Student: The target is a bacterial protein with an ArsR-type helix-turn-helix domain. Its sequence is: MRAFDVLGDPVRRRILELLAEGERTSGAVTEVITAEFGISQPAVSQHLRVLRDTGFATVRAEGTRRLYAVDAAPLREVDAWLDRFRTR
The starting binder is an antibody Fv: VH: EVQLVESGGGLVQPGGSLRLSCAASGFTFSDYTMHWVRQAPGKGLEWVARIDLILGLTRYADSVKGRFTISADTSKNTAYLQMNSLRAEDTAVYYCAREFLGYYDGGPFFDYWGQGTLVTVSS VL: DIQMTQSPSSLSASVGDRVTITCRASQDLGPSADAFLAWYQQKPGKAPKLLIYWASTLQSGVPSRFSGSGSGTDFTLTISSLQPEDFATYYCQQSYLGRYTFGQGTKVEIK

Backbone model:
């Protein structure tokens, strides 16, 4: 799945915005997203998996907690595509 | 009680097609991710494909991409694997497996498996 | 793809023995590598059975003689006192970045 496909979904964009504010547990992300979009916990879990699998999010262990953080590396693909229109 | 029952295996010639079915019961099928995993006779396990039933997203192993299609009918609680352009190396027991839904913080683990269905690709 | 190499490929042991099986990833499984590692048991003619997930967490109904450990690239399954029903083939499995690979298997046989 390419960066534009990942970012094309409003739920995934909102998750990334939350993570840009700071690290969060999957439970904390789920609480916000289920409230804002009215989707189920399994649906949020599938969106989080897309973000992990594509490198937009990383997960680190802290005791029994799993903390998600945004990783900007895949955004370079988007920047590179945009630069094609800005050269000159 | 969770049950997964595969069917549709059999003998097929190289280049042929076959469709496998995985009938699911005992859980809310549409909330889950379903997988196919295969095992060639006397060999280890090889992941084949998955389908996210909520998002409708699919993923395939490189060895089957372009030839196999995973799908599901949530009204029948059934997942499918359409296998086209079959080759001798596709000979295996095919298992369907349920992803362990309780872990959205890590990778998928397969907590329930069907009994498997044998696919033999031979002249 | 990430290759998972198990060691040994087979072993012979007696009832009561302590058995150790290792699984090595060809590359780092990320910052929370344990979140992507599982162990399965398979008996002849049967489907695999999940034993351990998150590298060290025991699946419900699995006897406590099974344990898992490890992180990064190196993971271990231990059977503290081998029982007759434990003679089987064992597989590790990783799922990092949506790439699913199993180790080649370790067959545990009666000595």
């Amino acid at each position: 799945m390419r960066a534009f496909d990942v970012l094309g979904d409003p739920v995934r964009r909102r998750i990334l915005e939350l993570l840009a504010e700071g690290e969060r547990t999957s439970g904390a992300v789920t609480e916000v997203i289920t409230a804002e979009f009215g989707i189920s916990q399994p649906a949020v879990s599938q969106h989080l998996r897309v973000l992990r699998d594509t490198g937009f999010a990383t997960v680190r262990a802290e005791g029994t907690r799993r903390l998600y953080a945004v990783d900007a590396a895949p955004l370079r693909e988007v920047d590179a595509w945009l630069d094609r229109f800005r050269t000159r | 009680e969770v049950q997964l029952v595969e069917s549709g295996g059999g003998l097929v010639q190289p280049g042929g097609s076959l469709r496998l079915s995985c009938a699911a019961s005992g859980f809310t099928f549409s909330d889950y991710t379903m997988h196919w995993v295969r095992q060639a006779p006397g060999k280890g396990l090889e992941w084949v494909a998955r389908i996210d039933l909520i998002l409708g997203l699919t993923r395939y192993a490189d060895s089957v991409k372009g030839r196999f299609t995973i799908s599901a009918d949530t009204s029948k609680n059934t997942a499918y694997l359409q296998m086209n352009s079959l080759r001798a190396e596709d000979t295996a027991v095919y298992y369907c497996a349920r992803e362990f839904l309780g872990y959205y913080d890590g990778g998928p683990f397969f907590d329930y498996w069907g009994q498997g269905t044998l696919v033999t690709v031979s002249s | 793809d990430i290759q998972m190499t198990q060691s040994p490929s087979s072993l012979s042991a007696s009832v009561g023995d302590r058995v150790t099986i290792t699984c090595r990833a060809s590359q780092d499984l990320g910052p929370s590598a344990d979140a992507f590692l599982a162990w399965y048991q398979q008996k002849p003619g049967k489907a695999p059975k999940l034993l351990i997930y998150w590298a060290s967490t025991l699946q419900s109904g699995v006897p406590s003689r099974f344990s898992g450990s490890g992180s990064g690239t190196d993971f271990t399954l231990t059977i503290s006192s081998l029982q007759p029903e434990d003679f089987a083939t064992y597989y590790c499995q990783q799922s990092y970045l949506g790439r699913y690979t199993f180790g080649q298997g370790t067959k545990v046989e009666i000595k």
Where does it sit?

Tutor: Mainly on the target's helical stretch from Q41 to D53, reaching S26 and the strand residues around V59 and R66. Binder residues carry HC or LC for heavy or light chain, numbered sequentially along each, and unprefixed residues are the target's. Every structure and outcome here is computed, with nothing measured in a lab.

Student: HC Y104 rests against S26, Q41 and S45, with backbone hydrogen bonds to R52 and Y68. In the model, does HC Y104->G tighten or loosen the complex?

Tutor: It loosens the modelled complex. Glycine keeps those bonds and adds one to S45, but the ring's packing goes, as does the salt bridge from HC D52 to R49. Backbone bonds apparently cannot compensate.

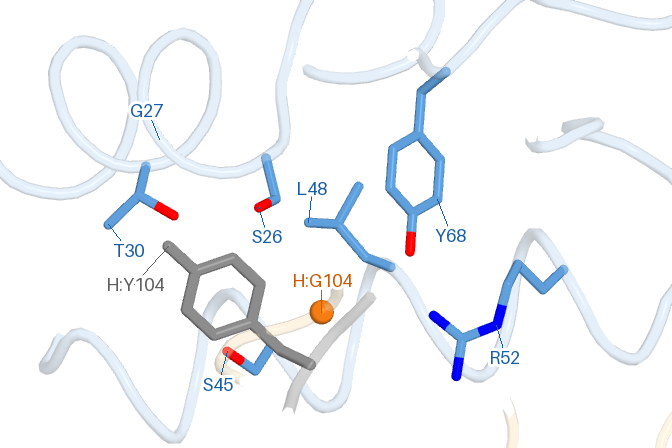
HC Y104->G near S26, S45, R52 and Y68, with the old side chain gray, the new orange and target residues blue. Here and below, any dashes link polar atoms that lie close in one sampled model; the text follows the consensus of the predictions, so the two can differ.

Student: HC L53 grazes Q46, HC L57 lies against M1, and HC Y104 is back in place. Is binding worse or better with HC L53->I + HC L57->I + HC Y104->D?

Tutor: Better, by prediction, so this becomes the running best. HC I53 still grazes Q46, and HC I57 brushes R12 and V50. HC D104 hydrogen-bonds to S26 and leans on R66, taking both roles from HC D105. No single replacement can claim the credit.

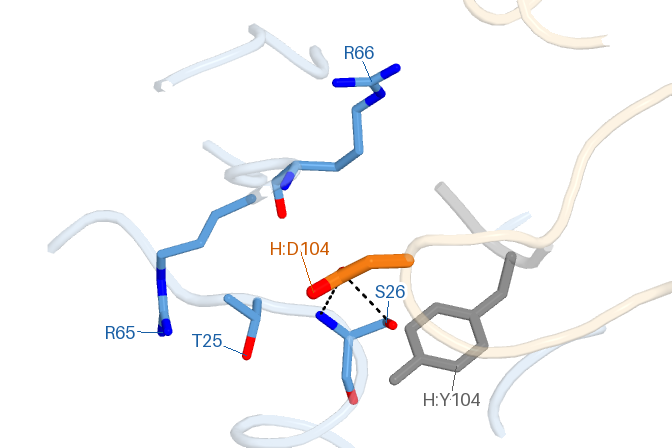
HC Y104->D near T25, S26 and R66, with the old binder laid onto the new pose.

Student: HC G102 skims Q41 and S45. What would you expect from HC G102->L?

Tutor: Expect weaker binding, likely. Leucine only brushes S45, and HC D104 comes off R66, despite extra light-chain packing. The loop may need glycine's flexibility here.

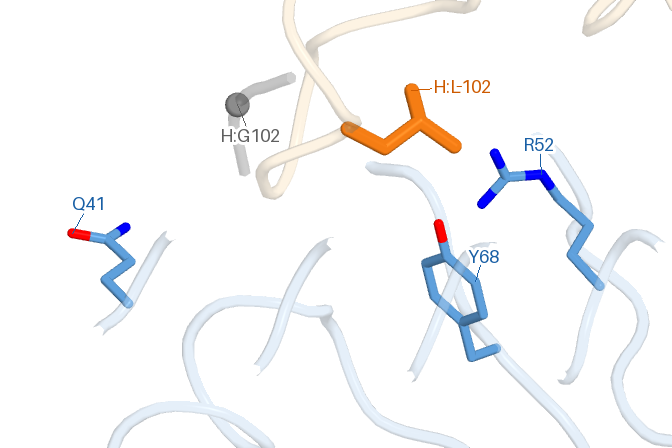
HC G102->L with Q41, R52 and Y68.

Student: HC D52 touches Q46 and forms a salt bridge with R49. Claim: HC D52->N beats the running best. Agree or disagree?

Tutor: Disagree; predicted binding is far worse. Asparagine hydrogen-bonds to Q46, but the salt bridge goes, along with backbone bonds from HC I54 and HC L55 to Q46. Since size hardly changes, the charge probably matters.

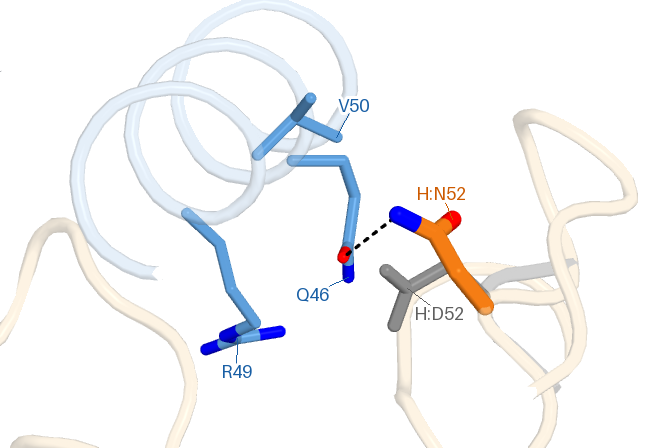
HC D52->N beside Q46, R49 and V50.

Student: LC S32 lightly touches V59, R60 and A61. Does LC S32->F tighten or loosen the modelled complex?

Tutor: It loosens it greatly in the prediction, although the ring settles against V59, A61 and R66. The contacts don't explain the loss.

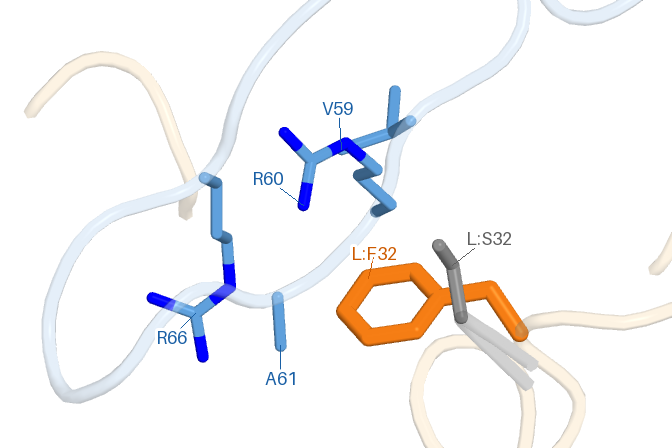
LC S32->F beside V59, R60, A61 and R66.

Student: HC S30 just reaches Q46. Is binding worse or better with HC S30->R?

Tutor: Neither; predicted binding is about unchanged, so serine stays. Arginine also only grazes Q46, suggesting a peripheral position.

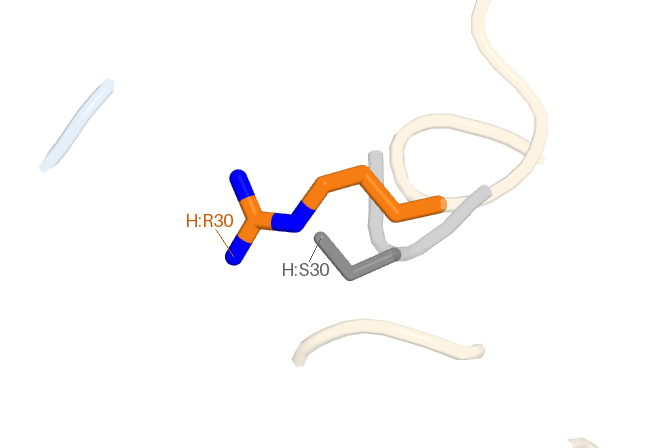
HC S30->R, with no target residue close enough to draw.

Student: HC L55 nestles against Q46 and H47, with a backbone bond to Q46. What would you expect from HC L55->Y?

Tutor: Expect weaker binding. Tyrosine keeps those contacts, reaches A43 and hydrogen-bonds to H47, while HC D104 leaves R66. The local contacts offer no clear reason for the decline.

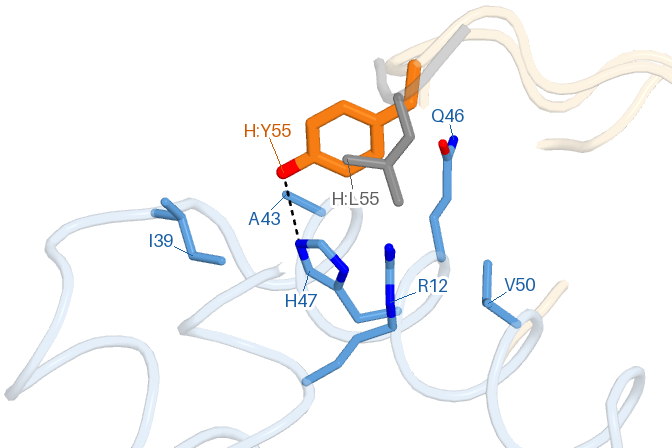
HC L55->Y near A43, Q46 and H47.

Student: HC D52 and HC E99 both pair with R49, while HC L55 lies on Q46 and H47. Claim: HC D52->L + HC L55->N + HC E99->Q is a better binder. Agree?

Tutor: Disagree; it is predicted to be far worse, and the model cannot place it reliably. Removing both acidic partners of R49 is a plausible cause, though the three effects cannot be separated.

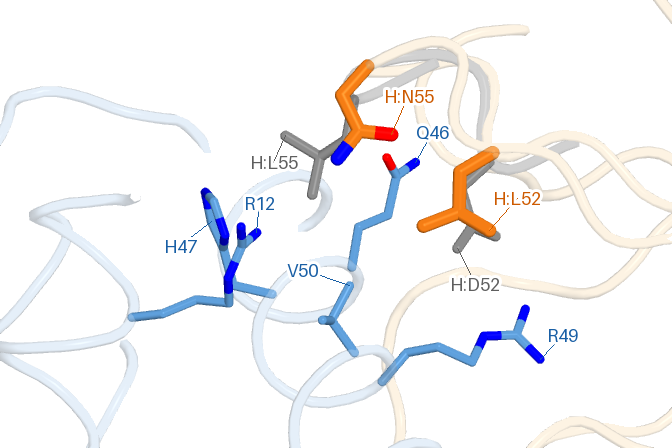
HC D52->L + HC L55->N near Q46, H47 and R49, with the mutant laid onto the earlier pose.

Student: HC G106 has no consistent contact with the target. Does HC G106->D tighten or loosen the complex?

Tutor: It tightens the modelled complex and joins the running best. Aspartate hydrogen-bonds to S45, HC G102 to Q41, and HC Y103 to the G27 backbone. HC D104 trades its S26 bond and R66 packing for a bond to T25. A polar anchor seems to help seat the loop.

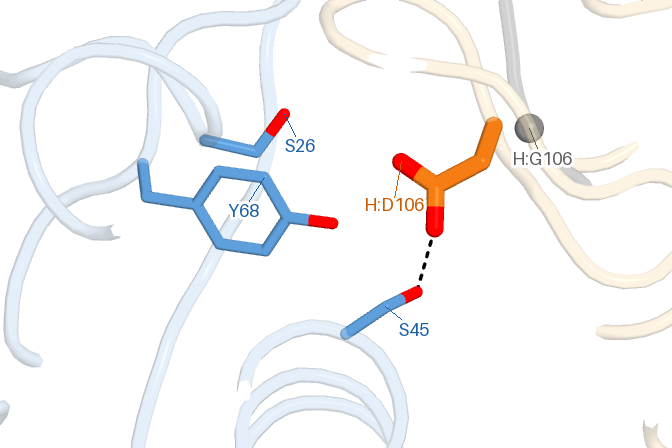
HC G106->D with S26, S45 and Y68.

Student: LC G98 bonds to D53 through its backbone. Is binding worse or better with LC G98->K?

Tutor: Far worse, by prediction, with no trustworthy pose to inspect. Lysine might seem suited to the acidic D53, but there is probably no room for it.

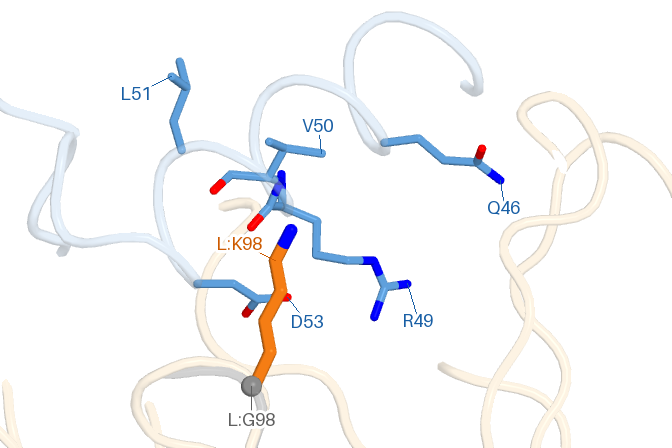
LC G98->K near R49, V50 and D53, with the mutant laid onto the earlier pose.

Student: HC D104 now hydrogen-bonds to T25 and the backbones of G27 and R66. What would you expect from HC D104->V?

Tutor: Expect weaker binding, likely. The pose shifts, valine meets S26, S45 and L48, and HC Y103 and HC D106 lose hydrogen bonds. Aspartate probably supports a polar network that valine cannot.

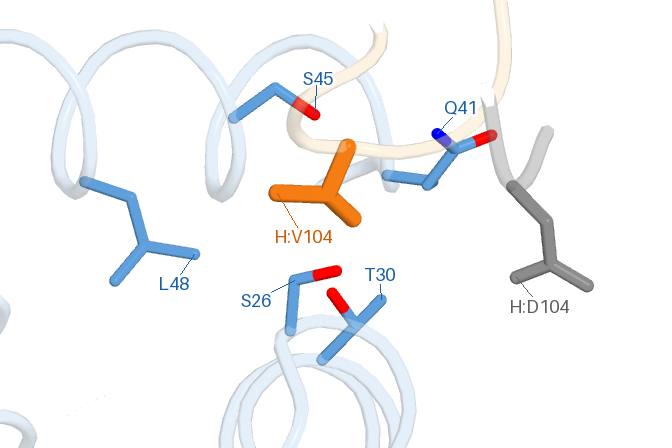
HC D104->V near S26, S45 and L48, with the old binder laid onto the new pose.

Student: LC F36 presses against R52 and V59. Claim: LC F36->L improves on the running best. Agree or disagree?

Tutor: Agree, it is predicted to bind better and is carried forward. Leucine keeps the V59 packing, and LC S32 gains hydrogen bonds to the V59 backbone. The smaller side chain may let the loop settle against that strand.

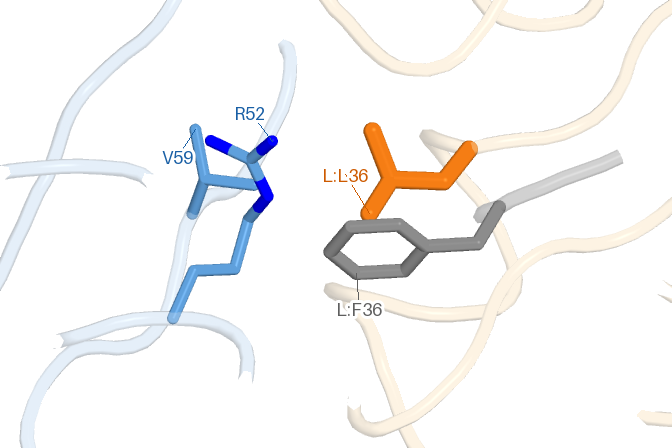
LC F36->L beside R52 and V59.

Student: HC D52 pairs with R49, HC D104 bonds to T25 and G27, and HC D105 skims S26 and R66. Does HC D52->A + HC D104->Y + HC D105->P tighten or loosen the complex?

Tutor: It loosens the modelled complex greatly. Alanine touches Q46 but cannot pair with R49, neither tyrosine nor proline holds a contact, and HC G102 and HC Y103 lose backbone bonds. Lost charge and a disturbed loop could both contribute.

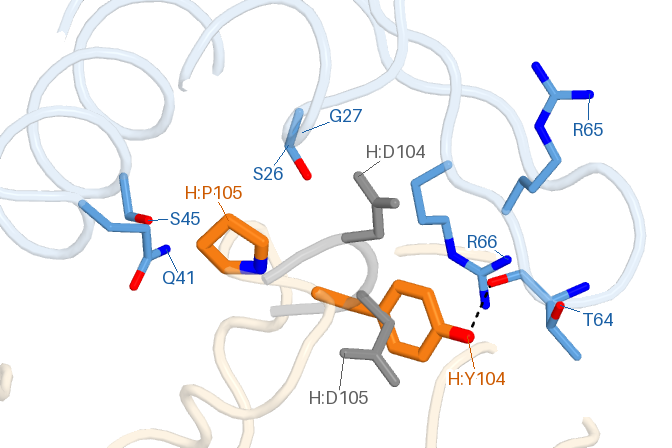
HC D104->Y + HC D105->P with S26, G27 and R66.

Student: HC D106 hydrogen-bonds to S45. Is binding worse or better with HC D106->H?

Tutor: Neither; the prediction is about the same, and aspartate stays. Histidine keeps the S45 bond, adds one to R52 and touches L48, while HC D104 loses T25. Hydrogen bonding seems to matter more here than negative charge.

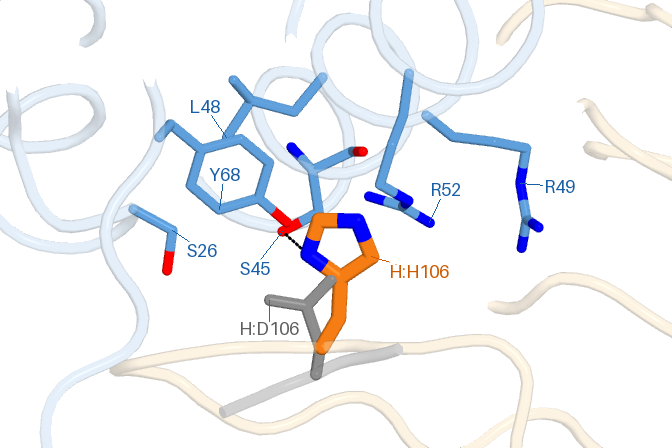
HC D106->H near S45, L48 and R52.

Student: HC I57 now rests on M1. What would you expect from the reversal, HC I57->L?

Tutor: Expect roughly unchanged binding, so isoleucine remains. Leucine rests on M1 too, suggesting that either hydrophobic shape serves.

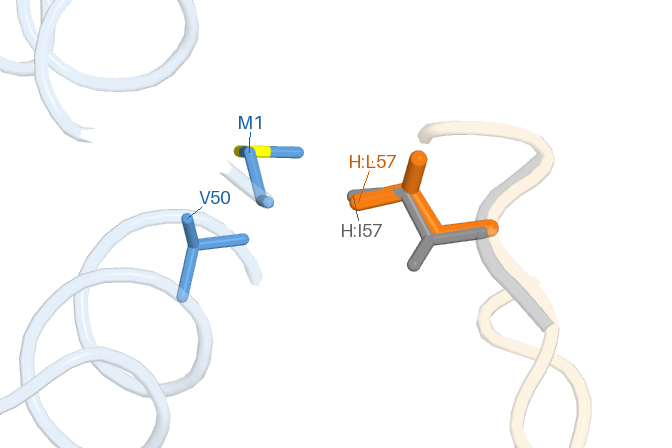
HC I57->L with M1 and V50.

Student: HC R59 grazes D53, HC G107 grazes R52, and LC L97 lies against D53. Claim: HC R59->M + HC G107->T + LC L97->A binds better. Agree?

Tutor: Disagree; it is predicted to bind worse. Methionine and threonine make no lasting contact, and alanine only brushes D53. HC D106 gains a salt bridge with R52, but HC Y103 and HC D104 lose contacts from T25 to G27. Those losses may outweigh the gain, though no one replacement can be blamed.

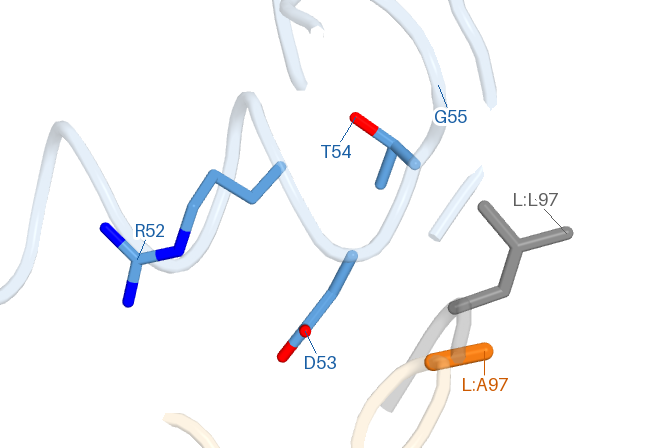
LC L97->A near R52, D53, T54 and G55.

Student: HC T33 touches R49 and hydrogen-bonds to it. Does HC T33->D tighten or loosen the complex?

Tutor: It loosens the modelled complex greatly, despite a salt bridge with R49 and a bond to Q46. HC L101 gains contacts, but HC D31 loses P42, HC G102 loses Q41 and HC D104 loses T25. Perhaps another acid alongside HC D52 and HC E99 crowds too much charge together.

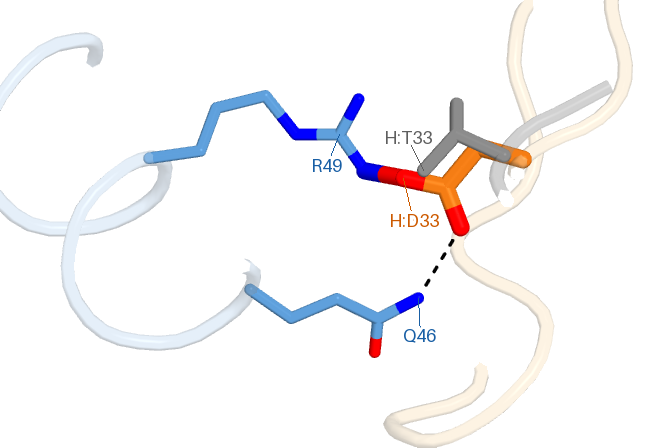
HC T33->D beside Q46 and R49.

Student: LC L97 lies against D53. Is binding worse or better with LC L97->F?

Tutor: Neither; predicted binding is about equal, and leucine stays. The ring meets G55 instead, LC P31 gains T58, and LC S32 loses its backbone-to-backbone bond with V59. These changes may cancel out.

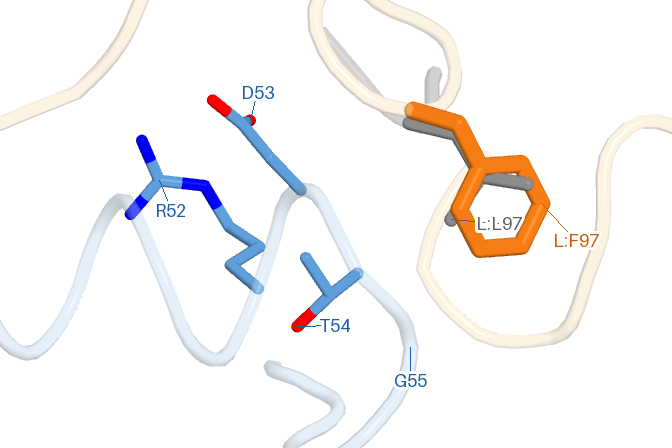
LC L97->F near D53, T54 and G55.

Student: Which mutant is best overall?

Tutor: The one with HC L53->I + HC L57->I + HC Y104->D + HC G106->D + LC F36->L. It has a confidently modelled interface and is predicted to bind far better than the start. Its sequence is: VH: EVQLVESGGGLVQPGGSLRLSCAASGFTFSDYTMHWVRQAPGKGLEWVARIDIILGITRYADSVKGRFTISADTSKNTAYLQMNSLRAEDTAVYYCAREFLGYDDDGPFFDYWGQGTLVTVSS VL: DIQMTQSPSSLSASVGDRVTITCRASQDLGPSADALLAWYQQKPGKAPKLLIYWASTLQSGVPSRFSGSGSGTDFTLTISSLQPEDFATYYCQQSYLGRYTFGQGTKVEIK

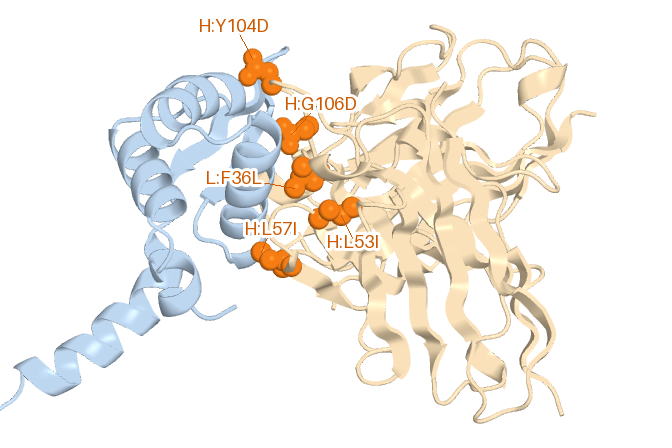
The whole final complex, with the target pale blue, the binder pale orange and side chains that differ from the start as orange spheres.

Student: So what does this target want from a binder?

Tutor: Around R49, the predictions favor the acids HC D52 and HC E99 with a neutral HC T33. Nearby, hydrophobic HC I54, HC L55 and HC L101 cover the helix from P42 to H47, while D53 meets the basic HC R50 and the backbone of LC G98.

In the third heavy-chain loop, they favor glycine at HC 102, aspartate at HC 104 facing T25 and G27, and a hydrogen-bonding partner for S45 at HC 106, either aspartate or histidine. Beside V59, they favor the modest size of LC S32 and LC L36. HC 30, HC 57 and LC 97 tolerate the single replacements tried.

They argue against neutralizing HC D52, adding an acid at HC 33, or putting bulkier side chains at LC 32, LC 98, HC 55 or HC 102, even where that adds contacts.